Designing a minibinder for a DUF2284 domain-containing protein

This site on a DUF2284 domain-containing protein poses a mixed chemical problem. Aromatic and aliphatic side chains lie among lysines and arginines, so a binder must cover greasy surface while accommodating positive charges that prefer water. The structures and binding effects described here are all computed, and none has been measured.

Target sequence: MEKILPVKGELSIDMRARQWCELPYPNHPKGCPNYNKRKTCPPIVSTVKERFDLQKPLWVGVVDFDLAAHMERMREKHPDWSARQLACVLYWQAGVNRRLKDLTLSFHKKNKGTIYTLCPEAMGVHVLKTMRRLGFNIRRNPTQIVYKVSLIGYPK

Starting binder, 65 residues: QTLEELFEKTYREHPDEFAEIFEANGFDTGDDPGSITREQFEEVYEYLEREYGDQIPELIEMFLQ

This is the structural model for those sequences.
């Protein structure tokens, strides 16, 4: 699945989300590993209220990844690996991130004057609440399907 | 021993498993992944540290057993 969806109602905002920017996968770390180290990470990166005009149209880009199917393929190659090794994000996350980027940039290029972020959590967006409000059954620690979410809107 | 030096040692001991990671992240390791140059390794390491941060020690731990 690769979709652009309009955000209906208010965007869910919680500054604690800035610590969750690499959720959702098993063995979730305590927070963003790049916290205070990069322009795209908290607290350096702007908040969503500072960067986006929340009174104008907003969209989310959504891509999915079948983690359970990935783990089955990895088990065929590595029958003696643990579940932690089979689910290791370094084998799959870059590809999912590229799919999200391509989807988001395609929409951005067709919609002049928009801006975007590929990590709305880092800017204080509560992605789980926002996506559940849009009708997704998204989980904090997924075991089968992983979702990656972008935000698109207009500058403040 | 630095984290980068430990990662390189782990890579050289497990070249096929780490070559899969490198290739999944857009780096071509060629026909002999164990023979990539130090410059190629440093480029990949900087990318992986930037993207994964504190997960680098966890990755090393997964393969030192």
């Amino acid at each position: 699945m690769e979709k652009i969806l309009p955000v209906k109602g208010e965007l869910s905002i919680d500054m604690r989300a800035r610590q969750w920017c690499e959720l959702p996968y098993p063995n979730h770390p305590k927070g963003c590993p790049n916290y205070n180290k990069r322009k795209t990470c908290p607290p350096i990166v702007s908040t969503v209220k500072e960067r986006f005009d929340l009174q104008k149209p907003l969209w989310v880009g959504v891509v999915d990844f079948d983690l359970a199917a990935h783990m089955e393929r990895m088990r065929e190659k590595h029958p003696d690996w643990s579940a932690r090794q089979l689910a290791c994000v370094l084998y799959w996350q870059a590809g999912v991130n590229r799919r999200l980027k391509d989807l988001t940039l395609s929409f951005h290029k067709k919609n002049k004057g928009t801006i975007y972020t590929l990590c709305p959590e880092a800017m204080g967006v509560h992605v789980l609440k926002t996506m559940r409000r849009l009708g997704f059954n998204i989980r904090r620690n997924p075991t089968q399907i992983v979702y990656k979410v972008s935000l698109i809107g207009y500058p403040k | 021993q630095t984290l980068e030096e430990l990662f390189e040692k782990t890579y050289r001991e497990h070249p096929d498993e780490f070559a899969e990671i490198f290739e999944a992240n857009g780096f071509d390791t060629g026909d002999d992944p164990g023979s990539i140059t130090r410059e190629q390794f440093e480029e990949v390491y900087e990318y992986l540290e930037r993207e994964y941060g504190d997960q680098i020690p966890e990755l090393i731990e997964m393969f030192l057993q």

Initially, the binder's helix 2 lies against target W81, L90 and Y91, helix 3 reaches R38, V89 and L90, and helix 4 meets W81, R84, Q85 and C88. Every change is in the binder, and each mutant is made from and compared with the parent, the best design so far.

Q: Would the N25F mutant bind the target less well than the parent?

A: Yes, it is predicted to bind less well. N25, in helix 2, hydrogen-bonds to the backbone of target L90. Phenylalanine's side chain cannot make that bond, a plausible cause, although the mutant's position on the target is uncertain.

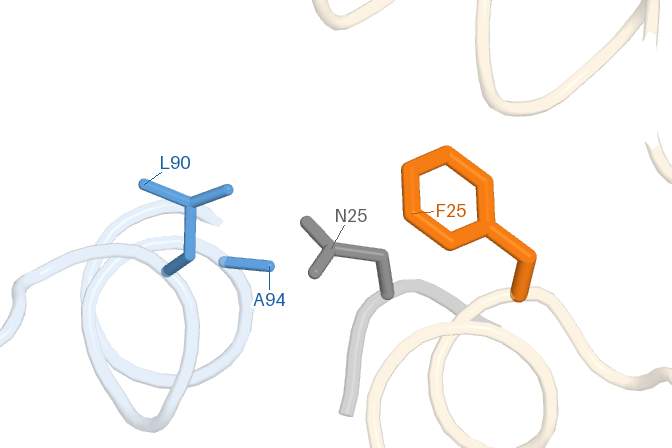
N25F laid onto the parent's pose, with the old side chain gray, the new one orange, and target L90 and A94 blue. Only one of the repeated predictions is pictured each time, with dashes for its possible hydrogen bonds; the description keeps to bonds found in a majority of the models.

Q: What is the net effect of E20Q on binding?

A: A predicted loss. E20, in helix 2, forms a salt bridge with target K77, hydrogen-bonds to H78 and rests against Y91. No reliable pose emerges for the mutant, but glutamine is nearly the same size, which points to the missing negative charge.

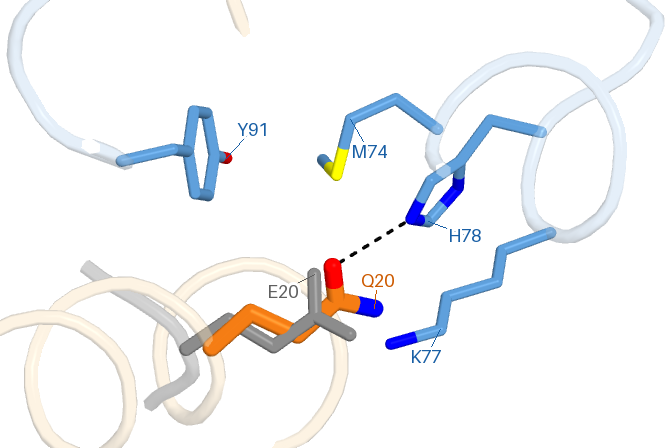
E20Q beside target M74, K77, H78 and Y91.

Q: Should D54V go into affinity maturation?

A: It is optional, since predicted binding is about the same, and it is not kept. Loop residue D54 leans on target P33, whereas valine only grazes H28. Binder R50 also stops packing against target R38, so both packing contacts appear dispensable.

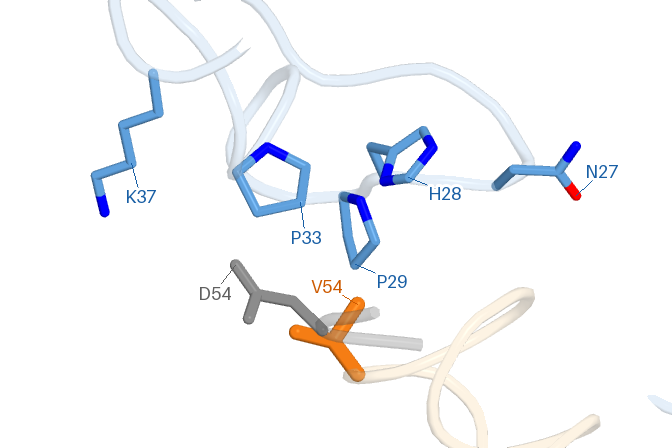
D54V near target H28, P33 and K37.

Q: Would E20Y+E49H bind less well than the parent?

A: Yes, far less well, by prediction. Tyrosine replaces the acid facing target K77 and H78 with a bulky neutral ring, while E49, in helix 3, only brushes target N34 and R38. Position 20 is the likelier culprit, but the changes come together and the mutant cannot be placed reliably.

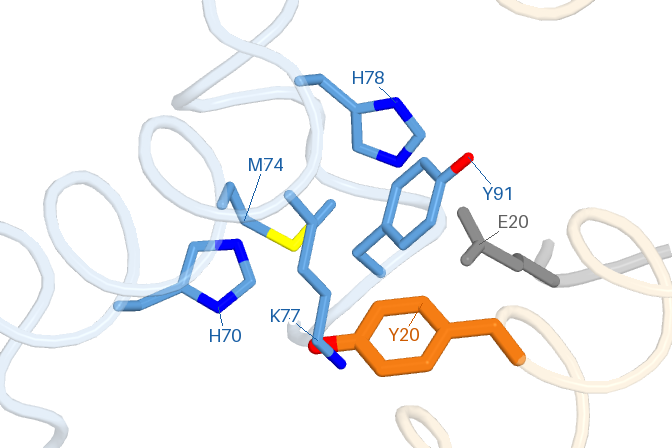
E20Y among target M74, K77, H78 and Y91.

Q: What does N25A+G53N do to binding overall?

A: It lowers modelled binding, and the pose is uncertain. Alanine lacks the amide that bonds to the target's L90 backbone. G53, lightly touching target P33, sits in a loop that may need glycine's flexibility. Either change could be responsible.

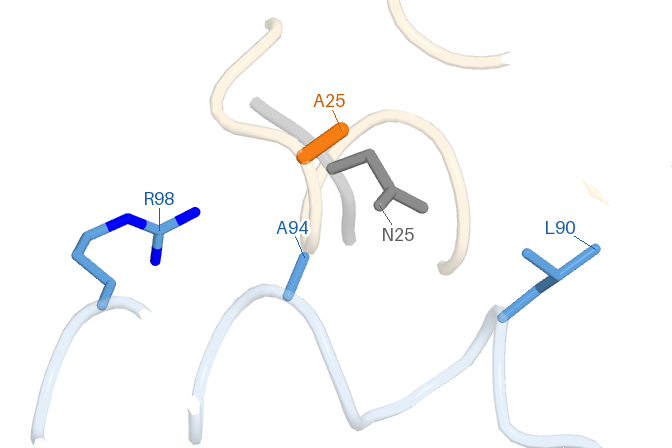
N25A near target L90, A94 and R98.

Q: Should E17G+E61Q be carried forward?

A: No, it is expected to undermine binding. E17, in helix 2, lies against target W81 and makes a backbone hydrogen bond with Y91; E61, in helix 4, pairs with target R84. Glycine may loosen the helix and glutamine cannot form the salt bridge, but no dependable structure supports either explanation.

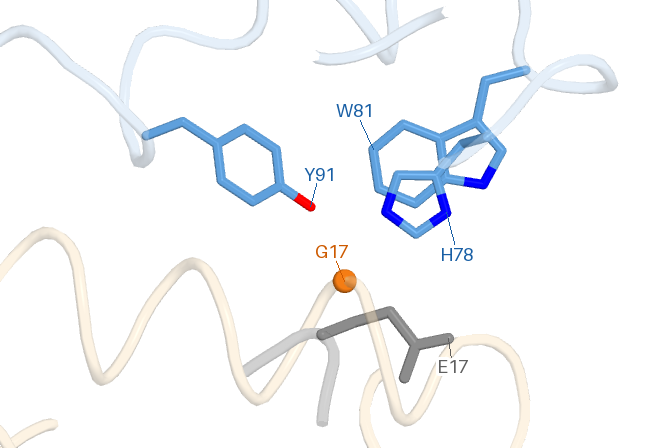
E17G beside target H78, W81 and Y91.

Q: Would E51F weaken binding relative to the parent?

A: No, predicted binding is similar, and the parent stays. E51, in helix 3, forms a salt bridge with target R38, which phenylalanine hardly touches. Binder R50 loses its backbone bond to target N34, and binder Y52 leaves target V89. New packing of binder Q55 against target V89 and L90 may compensate.

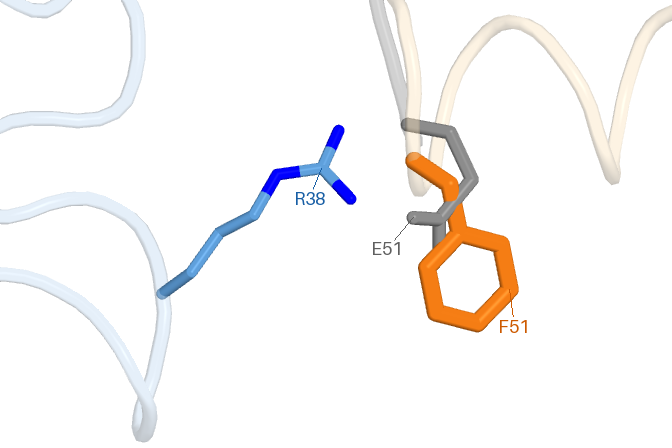
E51F next to target R38.

Q: What is the net effect of E17F?

A: A loss in predicted binding. An aromatic ring might seem a natural partner for target W81, against which E17 rests, yet the mutant finds no convincing pose. The ring may be too bulky for the space by target W81 and Y91.

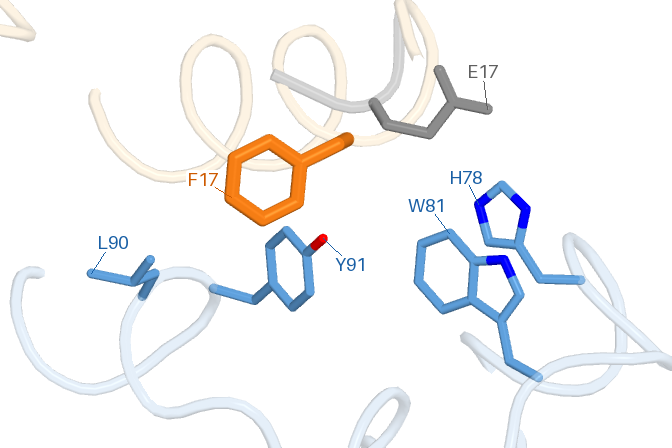
E17F among target H78, W81, L90 and Y91.

Q: Does E20D belong in affinity maturation?

A: It is optional; computed binding seems unaffected, and E20 stays. The shorter aspartate still touches target Y91 but loses the K77 salt bridge and the H78 hydrogen bond. Set beside E20Q, this suggests that negative charge near K77 matters more than those exact bonds.

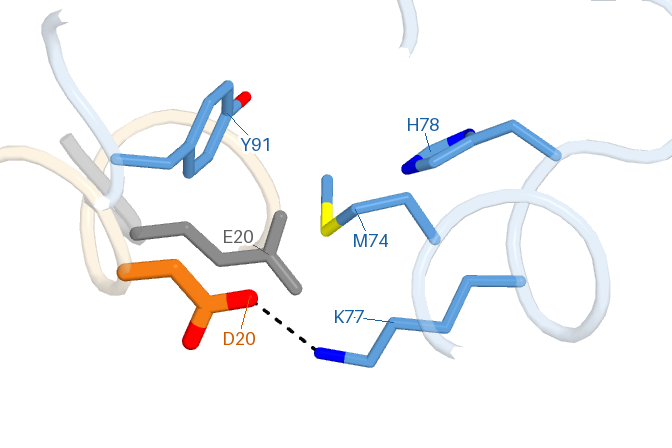
E20D beside target M74, K77, H78 and Y91.

Q: Would the E8F mutant bind less well than the parent?

A: No, it is predicted to bind better and becomes the parent. Neither residue at position 8, in helix 1, makes lasting contact with the target. Elsewhere, binder Q55 settles against target V89, and binder D54 leaves target P33. These contacts do not clearly explain the gain, which may be indirect.

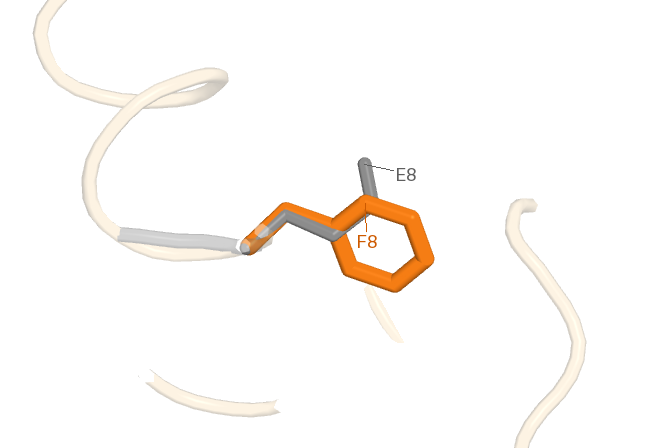
E8F, with the old binder laid onto the new pose and no target residue close enough to draw.

Q: How does E17K+E61D affect binding overall?

A: It brings a large predicted loss, with no trustworthy pose. Lysine reverses the charge beside target W81 and Y91, on an already positive site, and aspartate shortens the acid that reaches target R84. Repulsion and lost reach could both contribute.

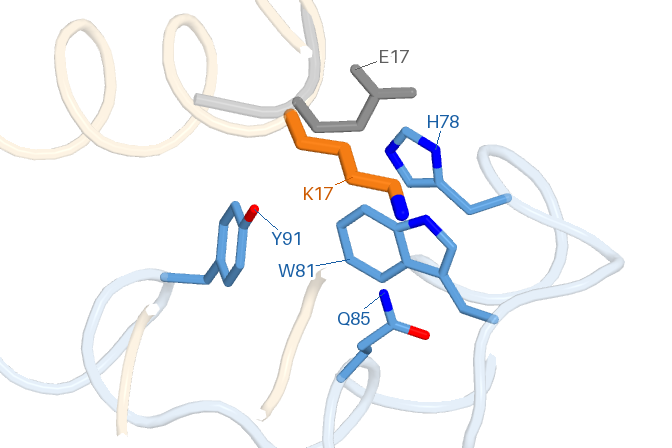
E17K laid onto the parent's pose, near target H78, W81, Q85 and Y91.

Q: Should Y52V+M62W be adopted?

A: No, it is predicted to undermine binding severely. In this parent, Y52 of helix 3 contacts target L90 and Q93. M62 of helix 4 fits against target R84, Q85 and C88, with a backbone bond to Q85. Valine may be too short or tryptophan too large, though the mutant's arrangement is unresolved.

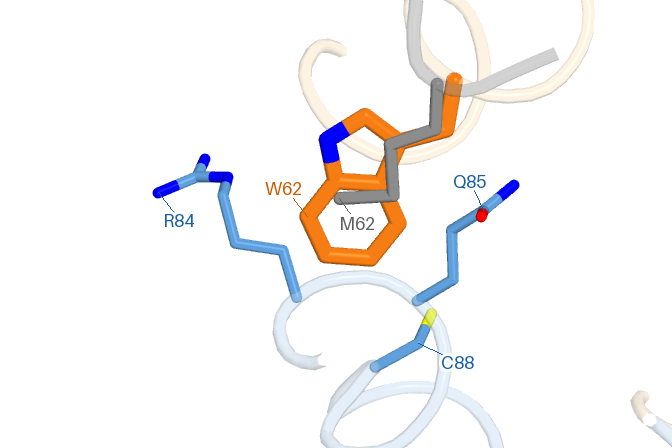
M62W beside target R84, Q85 and C88.

Q: Would R50A bind less well than the parent?

A: No, modelled binding improves, and R50A joins E8F in the parent. R50, in helix 3, presses against target R38, bringing like charges together. Alanine only skims target N34 and R38, so relief of repulsion is a reasonable inference. The gain comes even though binder Q55 and L59 lose their packing against target V89 and L90, respectively.

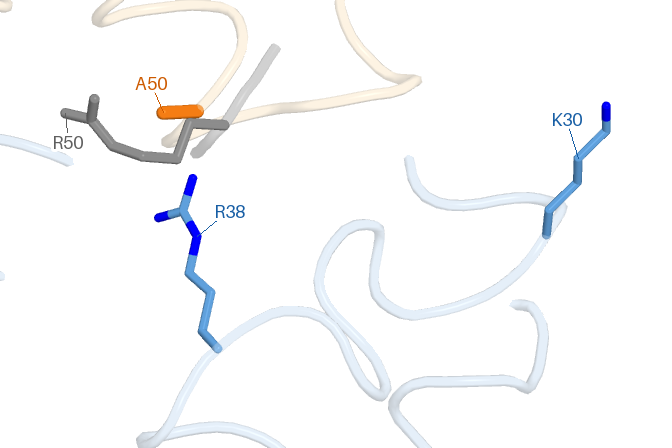
R50A near target K30 and R38.

Q: What is the net effect of A50E+Y52Q?

A: A predicted loss. E50 makes a backbone hydrogen bond with target R38. Q52 keeps tyrosine's contact with target L90 and bonds to Q93, but gives up V89. Binder D54 gains packing against target P33, as does binder Q55 against V89 and L90. Losing the aromatic cover may outweigh these additions, although neither change is tested alone.

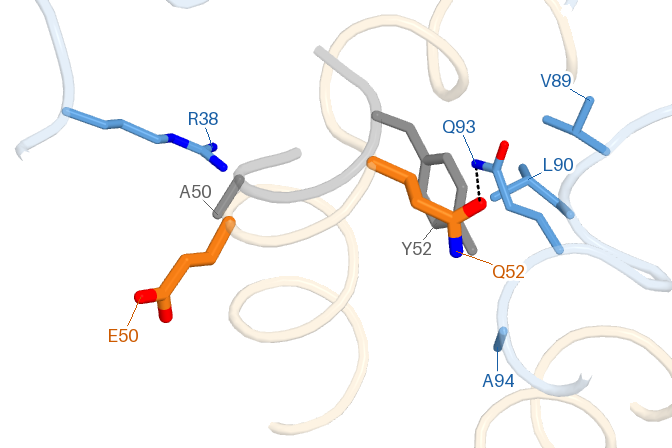
A50E+Y52Q with target R38, V89, L90 and Q93.

Q: Should E20S+D54N go into affinity maturation?

A: No, expected binding falls sharply, and the pose is uncertain. Serine removes the charge facing target K77, while asparagine neutralizes a loop residue at the fringe of target K30 and P33. The earlier single changes cast more suspicion on position 20.

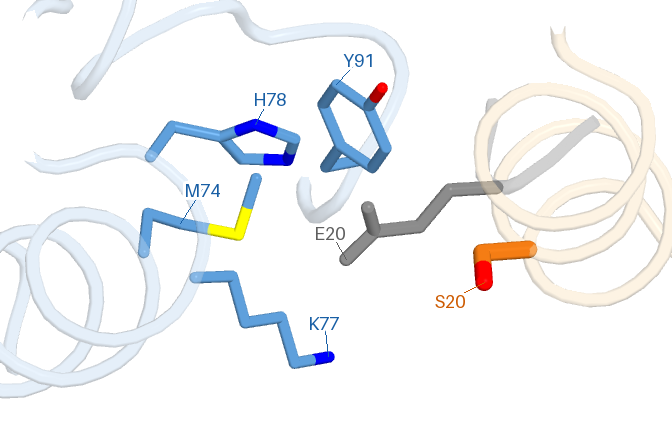
E20S beside target M74, K77, H78 and Y91.

Q: Would Y52F+F63I bind less well than the parent?

A: Yes, it is predicted to bind far less well. Y52 covers target V89 and L90, and F63, in helix 4, meets target W81. The mutant lacks a hydroxyl at one position and an aromatic ring at the other. Either could matter, and there is no reliable complex to inspect.

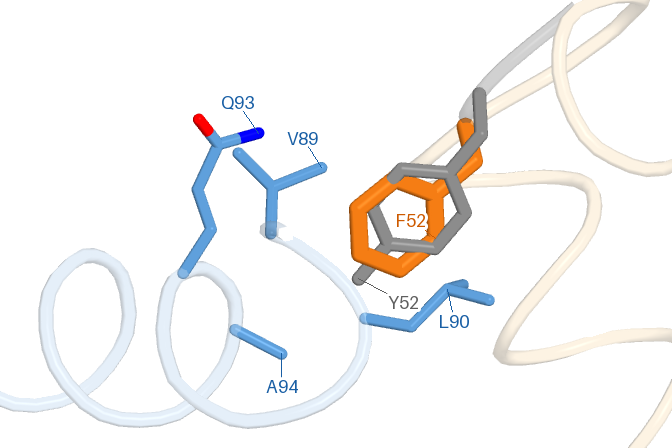
Y52F near target V89, L90, Q93 and A94.

Q: What does I21M+Q40R do to binding overall?

A: It gives a predicted gain, and both changes enter the parent. M21, in helix 2, sits against target L90 and Y91 just as isoleucine does, and position 40, in helix 3, has no steady target contact either way. Flexible methionine may fit more comfortably, but the contacts do not reveal which change helps.

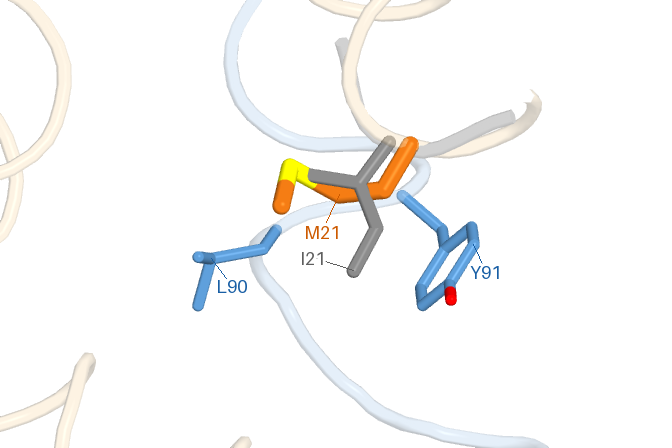
I21M against target L90 and Y91.

Q: Should H14R+E17P be carried forward?

A: Yes, it boosts predicted binding, and both changes are kept. Loop position 14 has no lasting target contact before or after. P17 preserves the packing against target W81 and the backbone bond with Y91, while binder E58 gains a salt bridge to target R84. Proline may steady the beginning of helix 2, though its contribution cannot be separated from arginine's.

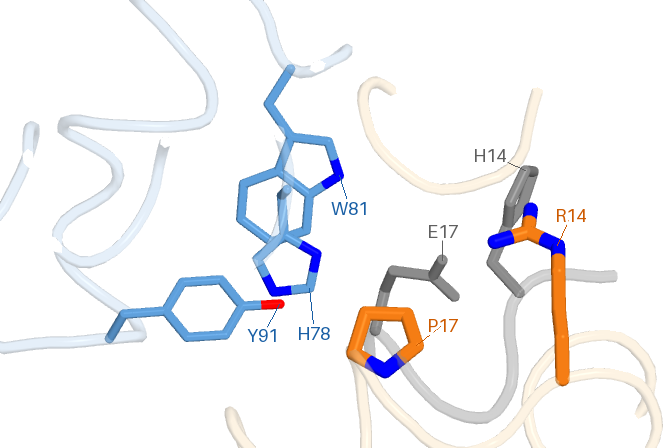
H14R+E17P with target H78, W81 and Y91.

The best design overall is E8F+H14R+E17P+I21M+Q40R+R50A. It is predicted to bind far better than the starting binder, and its interface is modelled with confidence.

Final sequence: QTLEELFFKTYRERPDPFAEMFEANGFDTGDDPGSITRERFEEVYEYLEAEYGDQIPELIEMFLQ

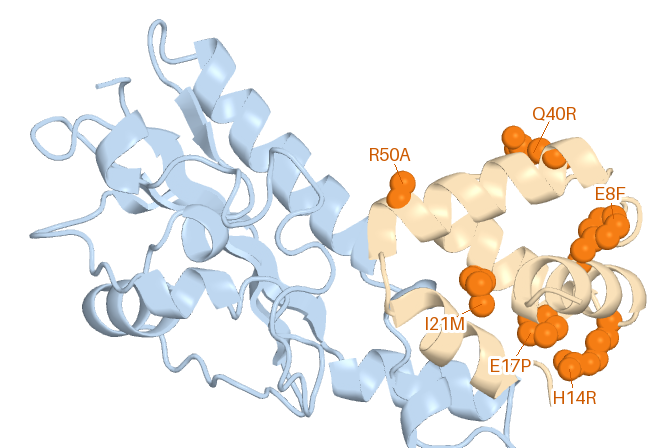
The final complex, with the target pale blue, the binder pale orange and the side chains that differ from the start as orange spheres.

The predictions favor a binder that covers target W81 and the stretch from C88 to Y91 with well-fitted, largely nonpolar side chains: proline at 17, methionine at 21 and 62, alanine at 24, tyrosine at 52, leucine at 59 and phenylalanine at 63. Several of these are supported only by paired changes or by contacts. Around that core, they favor an acid at binder position 20 near target K77, asparagine at 25 for the target's L90 backbone, and a small neutral residue at 50. An acid in helix 4 pairs with target R84 in both the starting and final designs, while binder positions 51 and 54 appear tolerant.

The predictions argue against neutralizing binder position 20, placing phenylalanine at 17 or 25, or facing target R38 with another arginine. They also counsel caution at binder positions 52, 61, 62 and 63, where every paired change tried lowers expected binding.